# Design review of an antibody Fv against a Rhizobium CopC domain-containing protein

The starting design is an antibody Fv of 226 residues that sits across the strands and adjoining loops on one face of a CopC domain-containing protein from Rhizobium. All structures and effects on affinity described here come from computer prediction, and none has been measured.

Target sequence: MKSAAPADKSTVTGSPSELDLTFTESLNLKFSGVKLTGPDKTAVKLGDPGLTRNDKVLIVPVSSPLGSGTYTVEWHVLSTDGHKTNGSYTFTVKP

Starting design: VH: EVQLVESGGGLVQPGGSLRLSCAASGLTFGNNKMSWVRQAPGKGLEWVSVFATGRPPRNADSVKGRFTISRDNSKNTLYLQMNSLRAEDTAVYYCARNLSLTKNPVWGQGTTVTVSS VL: DIQMTQSPSSLSASVGDRVTITCRASQSIGNSLNWYQQKPGKAPKLLIYAASKLASGVPSRFSGSGSGTDFTLTISSLQPEDFAIYYCQEYDPTEMTITFGPGTKVDIK

The two are predicted to dock like this:
């Protein structure tokens, strides 16, 4: 993963409307995804992911406003050249 | 029911300023992306500006440095401050919610801006 | 800097015809494309989002297909109420930009 918005270890004021994950290689959407875990360690329901920018940016809608706290993003992707990678990062929402 | 109502349009001379408002009812803005989109008479749709929580706002190149989008959560209102207006800024200006990968965008009815001597 | 084109710029068709409108992007935009219908004096109405998903309340005669650079809106059996201008729209979260295609006018004969 090259970058994310919200960025890893960042603090944002108010809930983001989506998670945008940028990769160095093109992704296969069918085998790529994101899980979001809230500060209470429960799963947060996300919208259906999409791709743009030569399939290198994974777009994941945030269906409902996120409350304050630190969120953990776990991602897994399959690149179109067959490489599988995964990782995790965090961001914090404040009022 | 969610509604967006634009106001603040009118007739203004070149070089003048206007502030457009977009009042939301039935729902707060929340984590939704808010946009201004304009349509000149007889022309297509042109995106103007976007506001997204946690990101700097972005303007189209055609209005960069002249227009500023902002939001007042206490009044549940989105604004577009338009400075140094030109004749080519003449259009109906729409406020829109969620011009992204979602199934439920909301559009206002539009407000008309006419820039003429 | 994404350029969007649409083809044709206008068309006339009879009730019941199958109508196909295309949209092309100057670079791959994955599935990040929406289709709108706009009638005179009205705000645009979403028909298709994410290239192929039908928006709420939109009749099933509307469908979308394509990915990457080439996208298609299809009306399987044209109805009199489908007289409108149709716009494709891309969404780029990296640049936080939105681009509309130039529109396709559909006249009913």
């Amino acid at each position: 993963m090259k970058s994310a918005a919200p960025a890893d270890k960042s603090t944002v004021t108010g809930s983001p409307s989506e998670l945008d994950l940028t990769f160095t290689e093109s992704l296969n959407l069918k085998f790529s995804g994101v899980k979001l875990t809230g500060p209470d360690k429960t799963a947060v329901k996300l919208g259906d992911p999409g791709l743009t920018r030569n399939d290198k940016v994974l777009i994941v809608p945030v269906s409902s406003p996120l409350g304050s706290g630190t969120y953990t993003v776990e991602w897994h992707v399959l690149s179109t050249d067959g490489h599988k990678t995964n990782g995790s990062y965090t961001f914090t929402v404040k009022p | 029911e969610v509604q967006l109502v634009e106001s603040g349009g009118g007739l203004v001379q070149p070089g003048g300023s206007l502030r457009l408002s977009c009042a939301a009812s039935g729902l707060t803005f929340g984590n939704n992306k808010m946009s201004w989109v304009r349509q000149a008479p007889g022309k297509g749709l042109e995106w103007v500006s976007v506001f997204a929580t946690g990101r700097p706002p972005r303007n189209a190149d055609s209005v960069k440095g002249r227009f500023t989008i902002s939001r007042d959560n206490s009044k549940n209102t989105l604004y577009l401050q338009m400075n140094s207006l030109r004749a080519e800024d003449t259009a109906v200006y729409y406020c829109a919610r969620n011009l992204s990968l979602t199934k439920n965008p909301v559009w206002g009815q539009g407000t008309t801006v006419t820039v003429s001597s | 800097d994404i350029q969007m084109t649409q083809s044709p710029s206008s068309l006339s068709a009879s009730v019941g015809d199958r109508v196909t409108i295309t949209c092309r992007a100057s670079q791959s935009i994955g599935n990040s494309l929406n289709w709108y219908q706009q009638k005179p004096g009205k705000a645009p109405k979403l028909l298709i989002y994410a290239a192929s998903k039908l928006a709420s309340g939109v009749p099933s005669r509307f469908s979308g297909s394509g990915s990457g650079t080439d996208f298609t809106l299809t009306i399987s059996s044209l109805q009199p109420e489908d007289f409108a201008i149709y716009y494709c729209q891309e969404y780029d979260p990296t640049e936080m930009t939105i681009t509309f295609g130039p529109g396709t006018k559909v006249d009913i004969k």

Residues are numbered sequentially along each chain, not by an antibody numbering scheme. Heavy-chain N31 and T53 lie against the target loop around S15, while heavy-chain K33 and R55 form salt bridges with target E18 and D20. Heavy-chain L101 and light-chain P93 both rest on target I59, and light-chain Y91 hydrogen bonds to target E18. Light-chain S28 and N31 pair with the target backbone at N54 and L51. Light-chain K53 forms a salt bridge with target D48, and light-chain D92 and T94 meet target R53.

Variant 1. Heavy-chain G30→R puts a long, charged side chain at a CDR-H1 position with no lasting target contact. Affinity is expected to stay about the same, and the starting design is retained. The arginine only grazes target S15. Heavy-chain L101 gains contact with target G50, but heavy-chain N31 loses its hydrogen bond to target P16 and its packing on P16 and S17. The gains and losses may cancel.

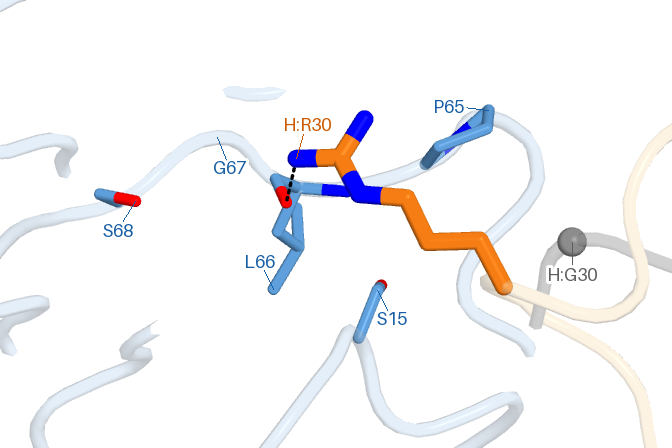
Heavy-chain G30→R near target S15 and P65, with the old side chain in gray, the new one in orange and target residues in blue. Only one of the repeated predictions is pictured each time, with dashes for its possible hydrogen bonds; a bond that most other predictions lack is treated as absent in the text.

Variant 2. Heavy-chain L101→D is combined with light-chain S28→D + T94→V. The leucine rests on target I59, the serine pairs with the backbone of target N54, and the threonine lies against target R53. Together these mutations are expected to reduce affinity sharply, and they are dropped. The complex cannot be modelled reliably, so there are no new contacts to read. A carboxylate beside hydrophobic I59, or another near target D55, could be costly, but neither is isolated.

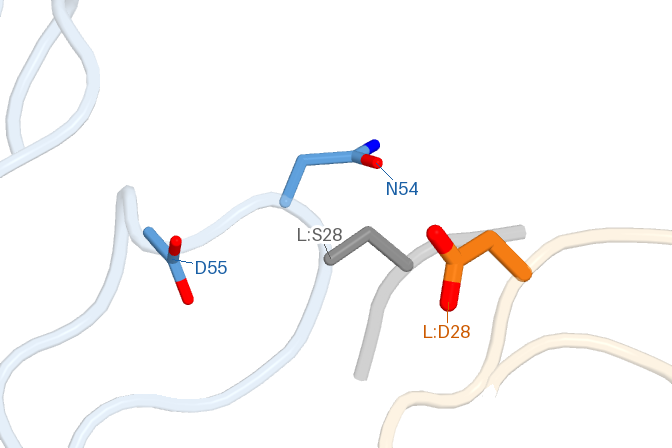
Light-chain S28→D with target N54 and D55.

Variant 3. This variant carries heavy-chain N31→R + T53→M and light-chain G30→I. The asparagine fits against target S15, P16, S17 and P65 and hydrogen bonds to the backbone of P16 and V62. The threonine contacts target G14 and S15, and the glycine brushes target L51, T52 and D55. A large drop in affinity is predicted, leaving the starting design in place. No dependable binding mode emerges. All three side chains grow close to the target, so crowding is plausible, though no single mutation can be blamed.

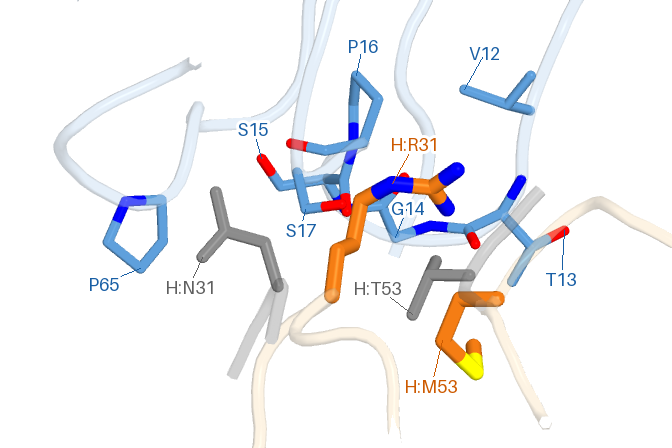
Heavy-chain N31→R + T53→M, laid onto the earlier design's pose, with the target stretch from V12 to S17 and P65.

Variant 4. Light-chain I29→N makes a polar residue of an isoleucine that only skims target L51, T52 and R53. The mutation is expected to reduce affinity and is not kept. The asparagine is equally peripheral, and the variant even gains contacts, including a salt bridge from light-chain E95 to target R53. The contacts therefore do not explain the loss. Position 29 commonly anchors CDR-L1 in the antibody's own core, a job that suits a hydrophobic residue.

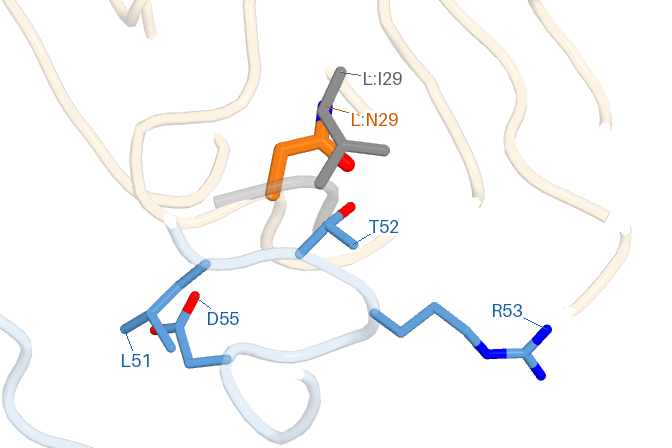
Light-chain I29→N with target L51, T52, R53 and D55.

Variant 5. Heavy-chain K33→P replaces the lysine that lies along target E18 and forms a salt bridge with it. This is expected to enhance affinity, and the variant becomes the best design so far. The proline sits against target S17, and light-chain S32 gains a backbone hydrogen bond with target L51. Proline may steady CDR-H1 enough to outweigh the salt bridge, while target E18 still has light-chain Y91 as a partner.

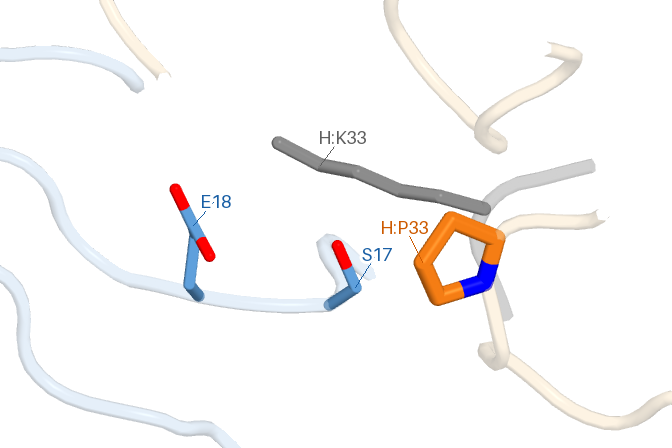
Heavy-chain K33→P with target S17 and E18.

Variant 6. Heavy-chain N31→T alters the residue that contacts target S15, P16, S17 and P65 and hydrogen bonds to P16 and V62. Predicted affinity falls, so the asparagine stays. Threonine contacts only target G14 and S15, bonding to the backbone of S15, while light-chain E95 comes against target R53. The shorter, branched side chain apparently cannot link the two target segments as the amide does.

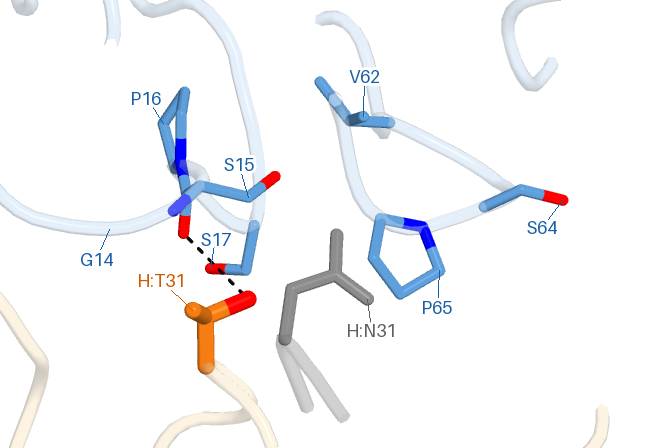
Heavy-chain N31→T with the target stretch from G14 to S17, V62 and P65.

Variant 7. Light-chain S32→G removes the side chain from a residue whose backbone hydrogen bonds with target L51. The change is expected to reduce affinity and is set aside. Glycine hardly reaches L51, and light-chain N31 also loses its backbone pairing there, although heavy-chain L101 gains target G50. A more flexible CDR-L1 is a possible cause.

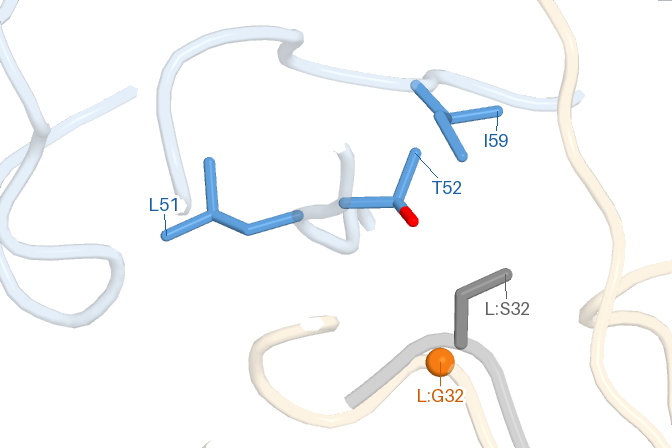
Light-chain S32→G with target L51, T52 and I59.

Variant 8. Heavy-chain L101→P changes the CDR-H3 residue that covers target I59. Weaker binding is predicted, and the leucine is retained. Proline makes no lasting target contact. Light-chain N31 and S32 both lose their backbone pairing with target L51, though S32 forms a different hydrogen bond to it. The site probably needs a hydrophobic side chain long enough to reach I59, and proline may also distort the loop.

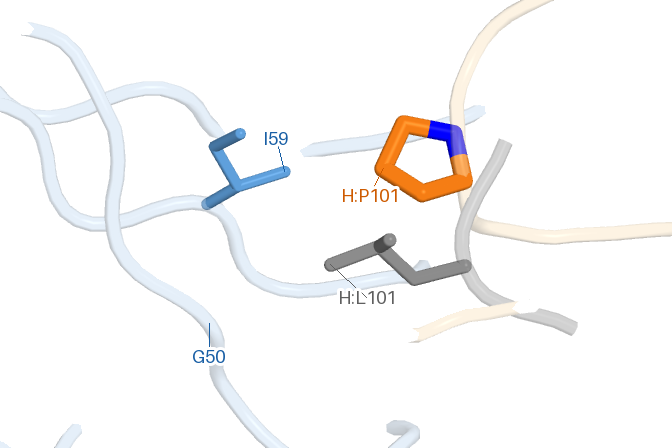
Heavy-chain L101→P with target G50 and I59.

Variant 9. Heavy-chain G30→F accompanies light-chain I29→Q + D92→T. The glycine has no regular partner, the isoleucine skims target L51 to R53, and the aspartate forms a salt bridge with target R53. The set is expected to reduce affinity and is not carried forward. The phenylalanine lies on target P65, the glutamine hydrogen bonds to target T52, and the threonine contacts R53 without pairing its charge. A few other contacts appear, but heavy-chain N31 lets go of target P16 and S17. The lost salt bridge or another polar residue at light-chain 29 could contribute, but the effects cannot be separated.

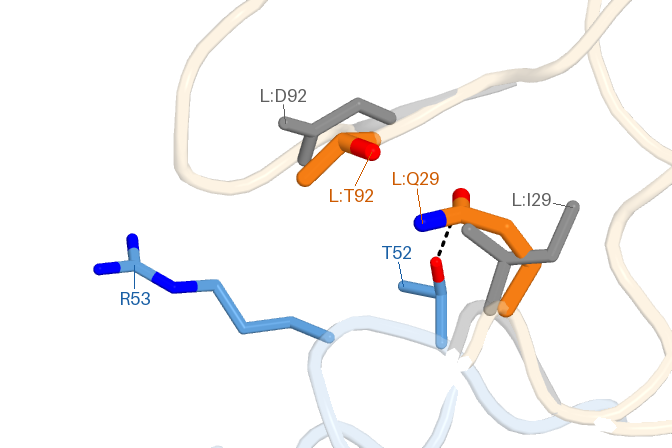
Light-chain I29→Q + D92→T with target T52 and R53.

Variant 10. Heavy-chain T53→R is joined by light-chain Y91→F + P93→G. The threonine contacts target G14, the tyrosine hydrogen bonds to target E18, and the proline nestles among target D20, T52 and I59. Expected affinity is lower, so the best design so far stands. The arginine still contacts G14, and the phenylalanine lies on E18 and I59 without the hydrogen bond. Glycine scarcely touches the proline's former partners, and the light-chain backbone pairing with target L51 is lost. Removing the hydroxyl and the proline ring may both matter, though neither is tested alone.

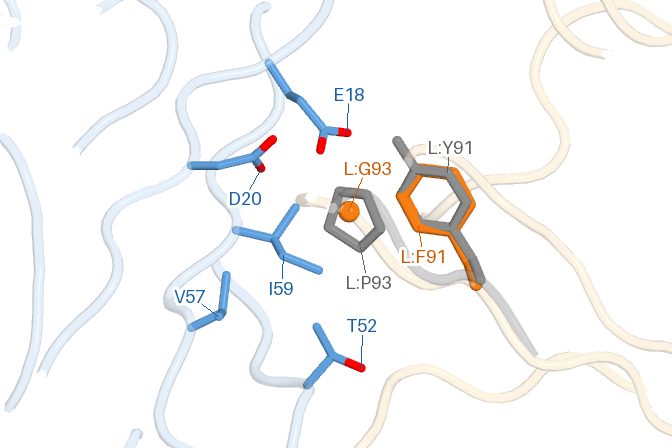
Light-chain Y91→F + P93→G with target E18, D20, T52, V57 and I59.

Variant 11. Heavy-chain R55→H replaces the salt-bridge partner of target D20. This mutation is expected to reduce affinity and is discarded. Histidine only brushes target A5, and light-chain S32 loses its backbone bond with target L51. Being shorter and mostly uncharged at neutral pH, histidine is probably a poor match for D20.

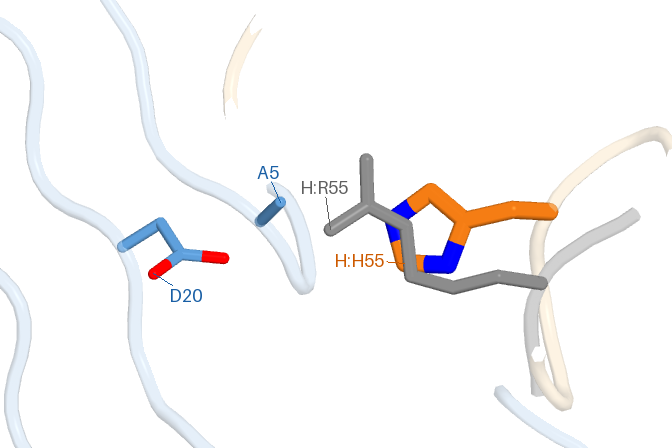
Heavy-chain R55→H with target A5 and D20.

Variant 12. The mutations are heavy-chain N32→Y + P33→K and light-chain T94→V. The asparagine has no stable target contact, the proline rests on target S17, and the threonine rests on target R53. Little change in affinity is expected, and the best design so far is unchanged. The tyrosine grazes S17, the lysine restores the salt bridge with target E18, and the valine contacts both R53 and target V57. Heavy-chain N31 loses target P65. Since variant 5 favors proline over lysine, a gain elsewhere may be offsetting that reversal.

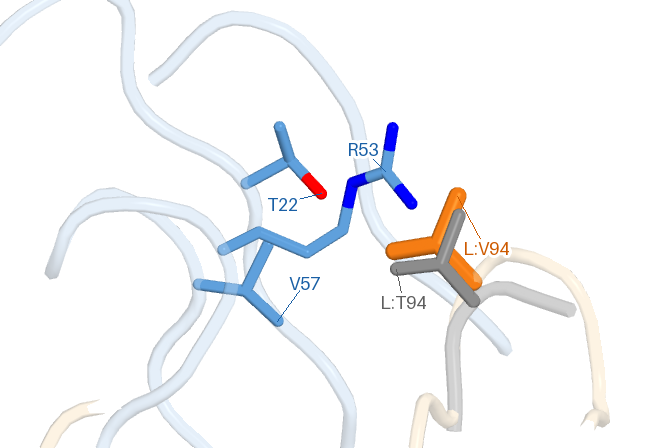
Light-chain T94→V with target T22, R53 and V57.

Variant 13. Heavy-chain G30→R + P105→A and light-chain M96→Q change three residues, none in steady contact with the target. The combination is expected to enhance affinity, and all three are carried forward in the new best design so far. The new residues make no steady contact either, so the interface offers no direct explanation. An effect on loop shape is possible. G30→R alone is neutral in the starting design, and no mutation here can take individual credit.

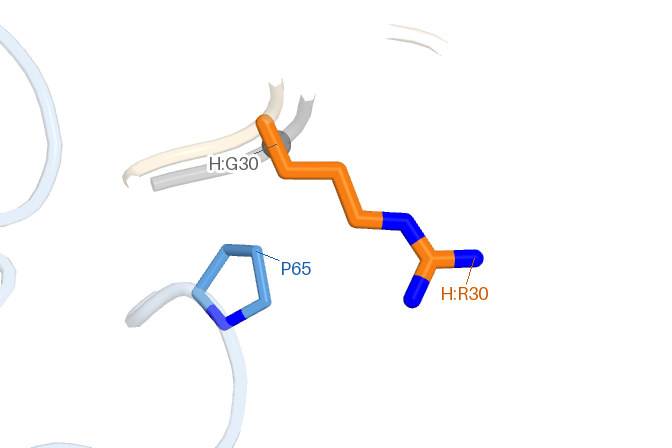
Heavy-chain G30→R with target P65.

Variant 14. Light-chain T94→F puts an aromatic ring in place of the threonine against target R53. It is expected to reduce affinity greatly and is not adopted. The ring contacts target T22, R53 and V57, and light-chain S28 gains a hydrogen bond to target N54. These added contacts do not account for the loss. The ring may be too bulky to fit without straining CDR-L3.

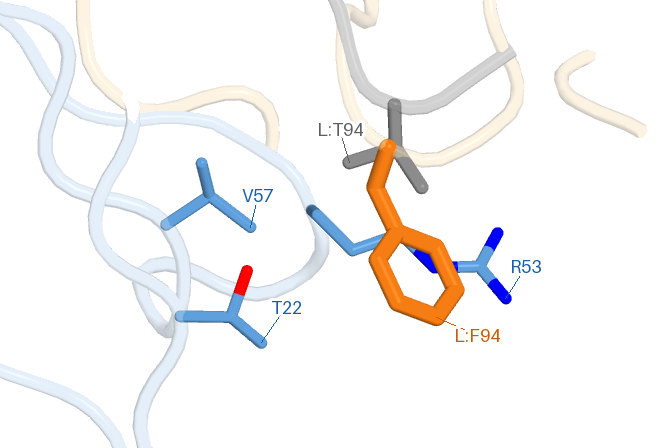
Light-chain T94→F with target T22, R53 and V57.

Variant 15. Heavy-chain N31→G removes the side chain that contacts target S15, P16, S17 and P65 and bonds to the P16 backbone. The prediction is for reduced affinity, and the asparagine is kept. Glycine hydrogen bonds to S17 through its backbone but loses the other contacts, and heavy-chain P33 no longer rests on S17. As with threonine, the replacement seems unable to reproduce the reach and bonding of the amide.

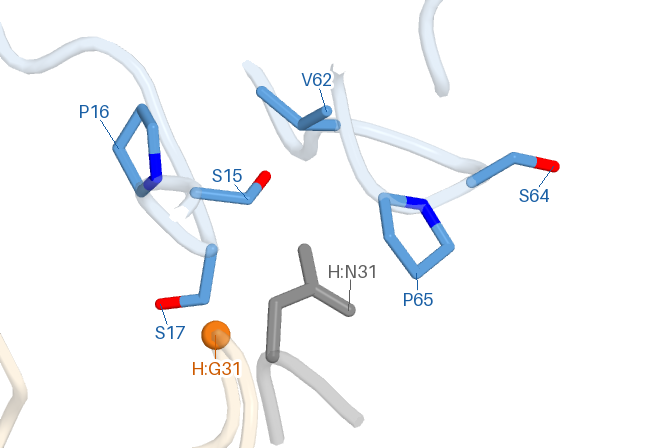
Heavy-chain N31→G with target S15, P16, S17, V62, S64 and P65.

Variant 16. Light-chain T94→V, now on its own, exchanges a hydroxyl for a methyl group in the residue against target R53. The exchange is expected to enhance affinity, making this the best design so far. Valine keeps R53 and adds target V57, probably giving a nonpolar contact without the bulk of phenylalanine. Light-chain S28 gains a hydrogen bond to target N54, but it does so with phenylalanine too, so that bond alone is an unlikely explanation. Valine's benefit here also suggests that the loss in variant 2 comes from one or both aspartates.

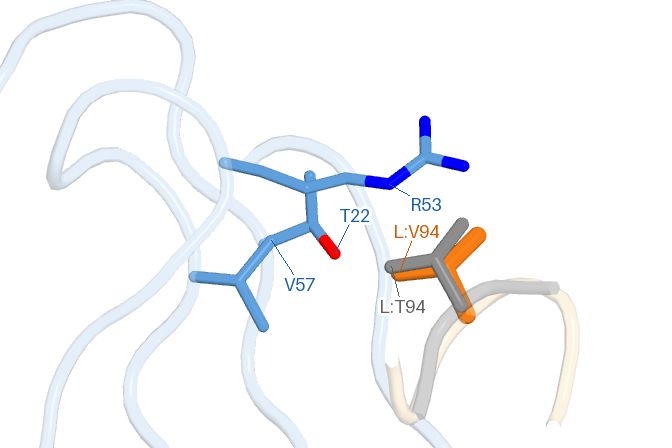
Light-chain T94→V with target T22, R53 and V57.

Variant 17. Light-chain S32→G is tried in the updated background, where the serine still pairs with the backbone of target L51. It is again expected to reduce affinity, and the serine stays. This time glycine keeps the backbone bond, while heavy-chain R30 loses a contact with target P65 and heavy-chain N31 loses target P16 and S17. Breaking the L51 bond therefore cannot explain both glycine results. Added flexibility that unsettles the Fv's seating could fit both.

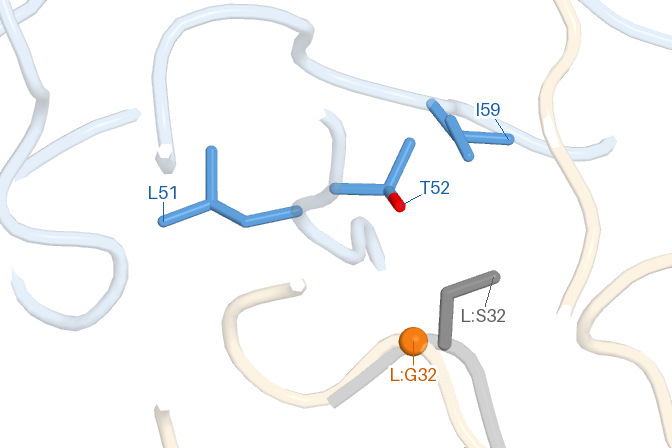
Light-chain S32→G with target L51, T52 and I59.

The best design overall is variant 16, which carries heavy-chain G30→R + K33→P + P105→A and light-chain T94→V + M96→Q. Its interface is modelled with confidence, and its expected affinity is far higher than that of the starting design.

Final design: VH: EVQLVESGGGLVQPGGSLRLSCAASGLTFRNNPMSWVRQAPGKGLEWVSVFATGRPPRNADSVKGRFTISRDNSKNTLYLQMNSLRAEDTAVYYCARNLSLTKNAVWGQGTTVTVSS VL: DIQMTQSPSSLSASVGDRVTITCRASQSIGNSLNWYQQKPGKAPKLLIYAASKLASGVPSRFSGSGSGTDFTLTISSLQPEDFAIYYCQEYDPVEQTITFGPGTKVDIK

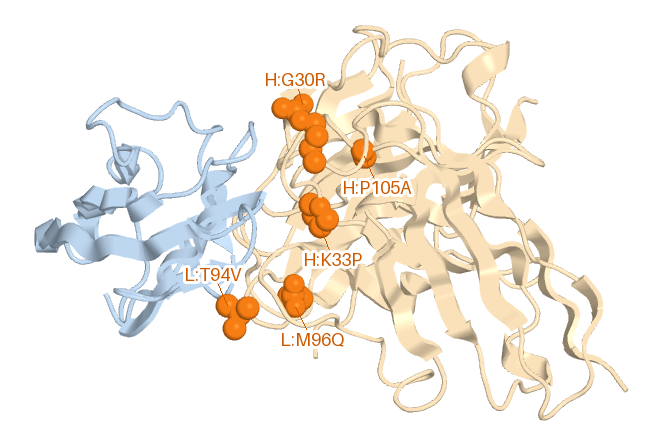
The whole final complex, with the target in pale blue, the binder in pale orange and side chains that differ from the start as orange spheres.

Against this target, the predictions favor close-fitting side chains and well-supported loops. On the heavy chain, they favor asparagine at 31 to span target S15 to S17 and the V62 to P65 segment, and proline at 33 against target S17. They also favor arginine at 55 for target D20 and leucine at 101 over target G50 and I59. On the light chain, they favor a small, branched, nonpolar residue at 94 against target R53 and V57. They also favor a CDR-L1 that pairs with the target backbone at L51 and N54, with isoleucine at 29 and serine at 32.

Light-chain Y91, D92 and P93 appear worth keeping for target E18, R53 and the patch around I59, although they are changed only in combinations. Light-chain K53 and E95 form salt bridges with target D48 and R53 in the final model but are never varied. The predictions argue against an aromatic ring at light-chain 94, glycine at light-chain 32 and a polar residue at light-chain 29. They also argue against shorter side chains at heavy-chain 31, 55 or 101, and against assuming that an extra contact or salt bridge will help.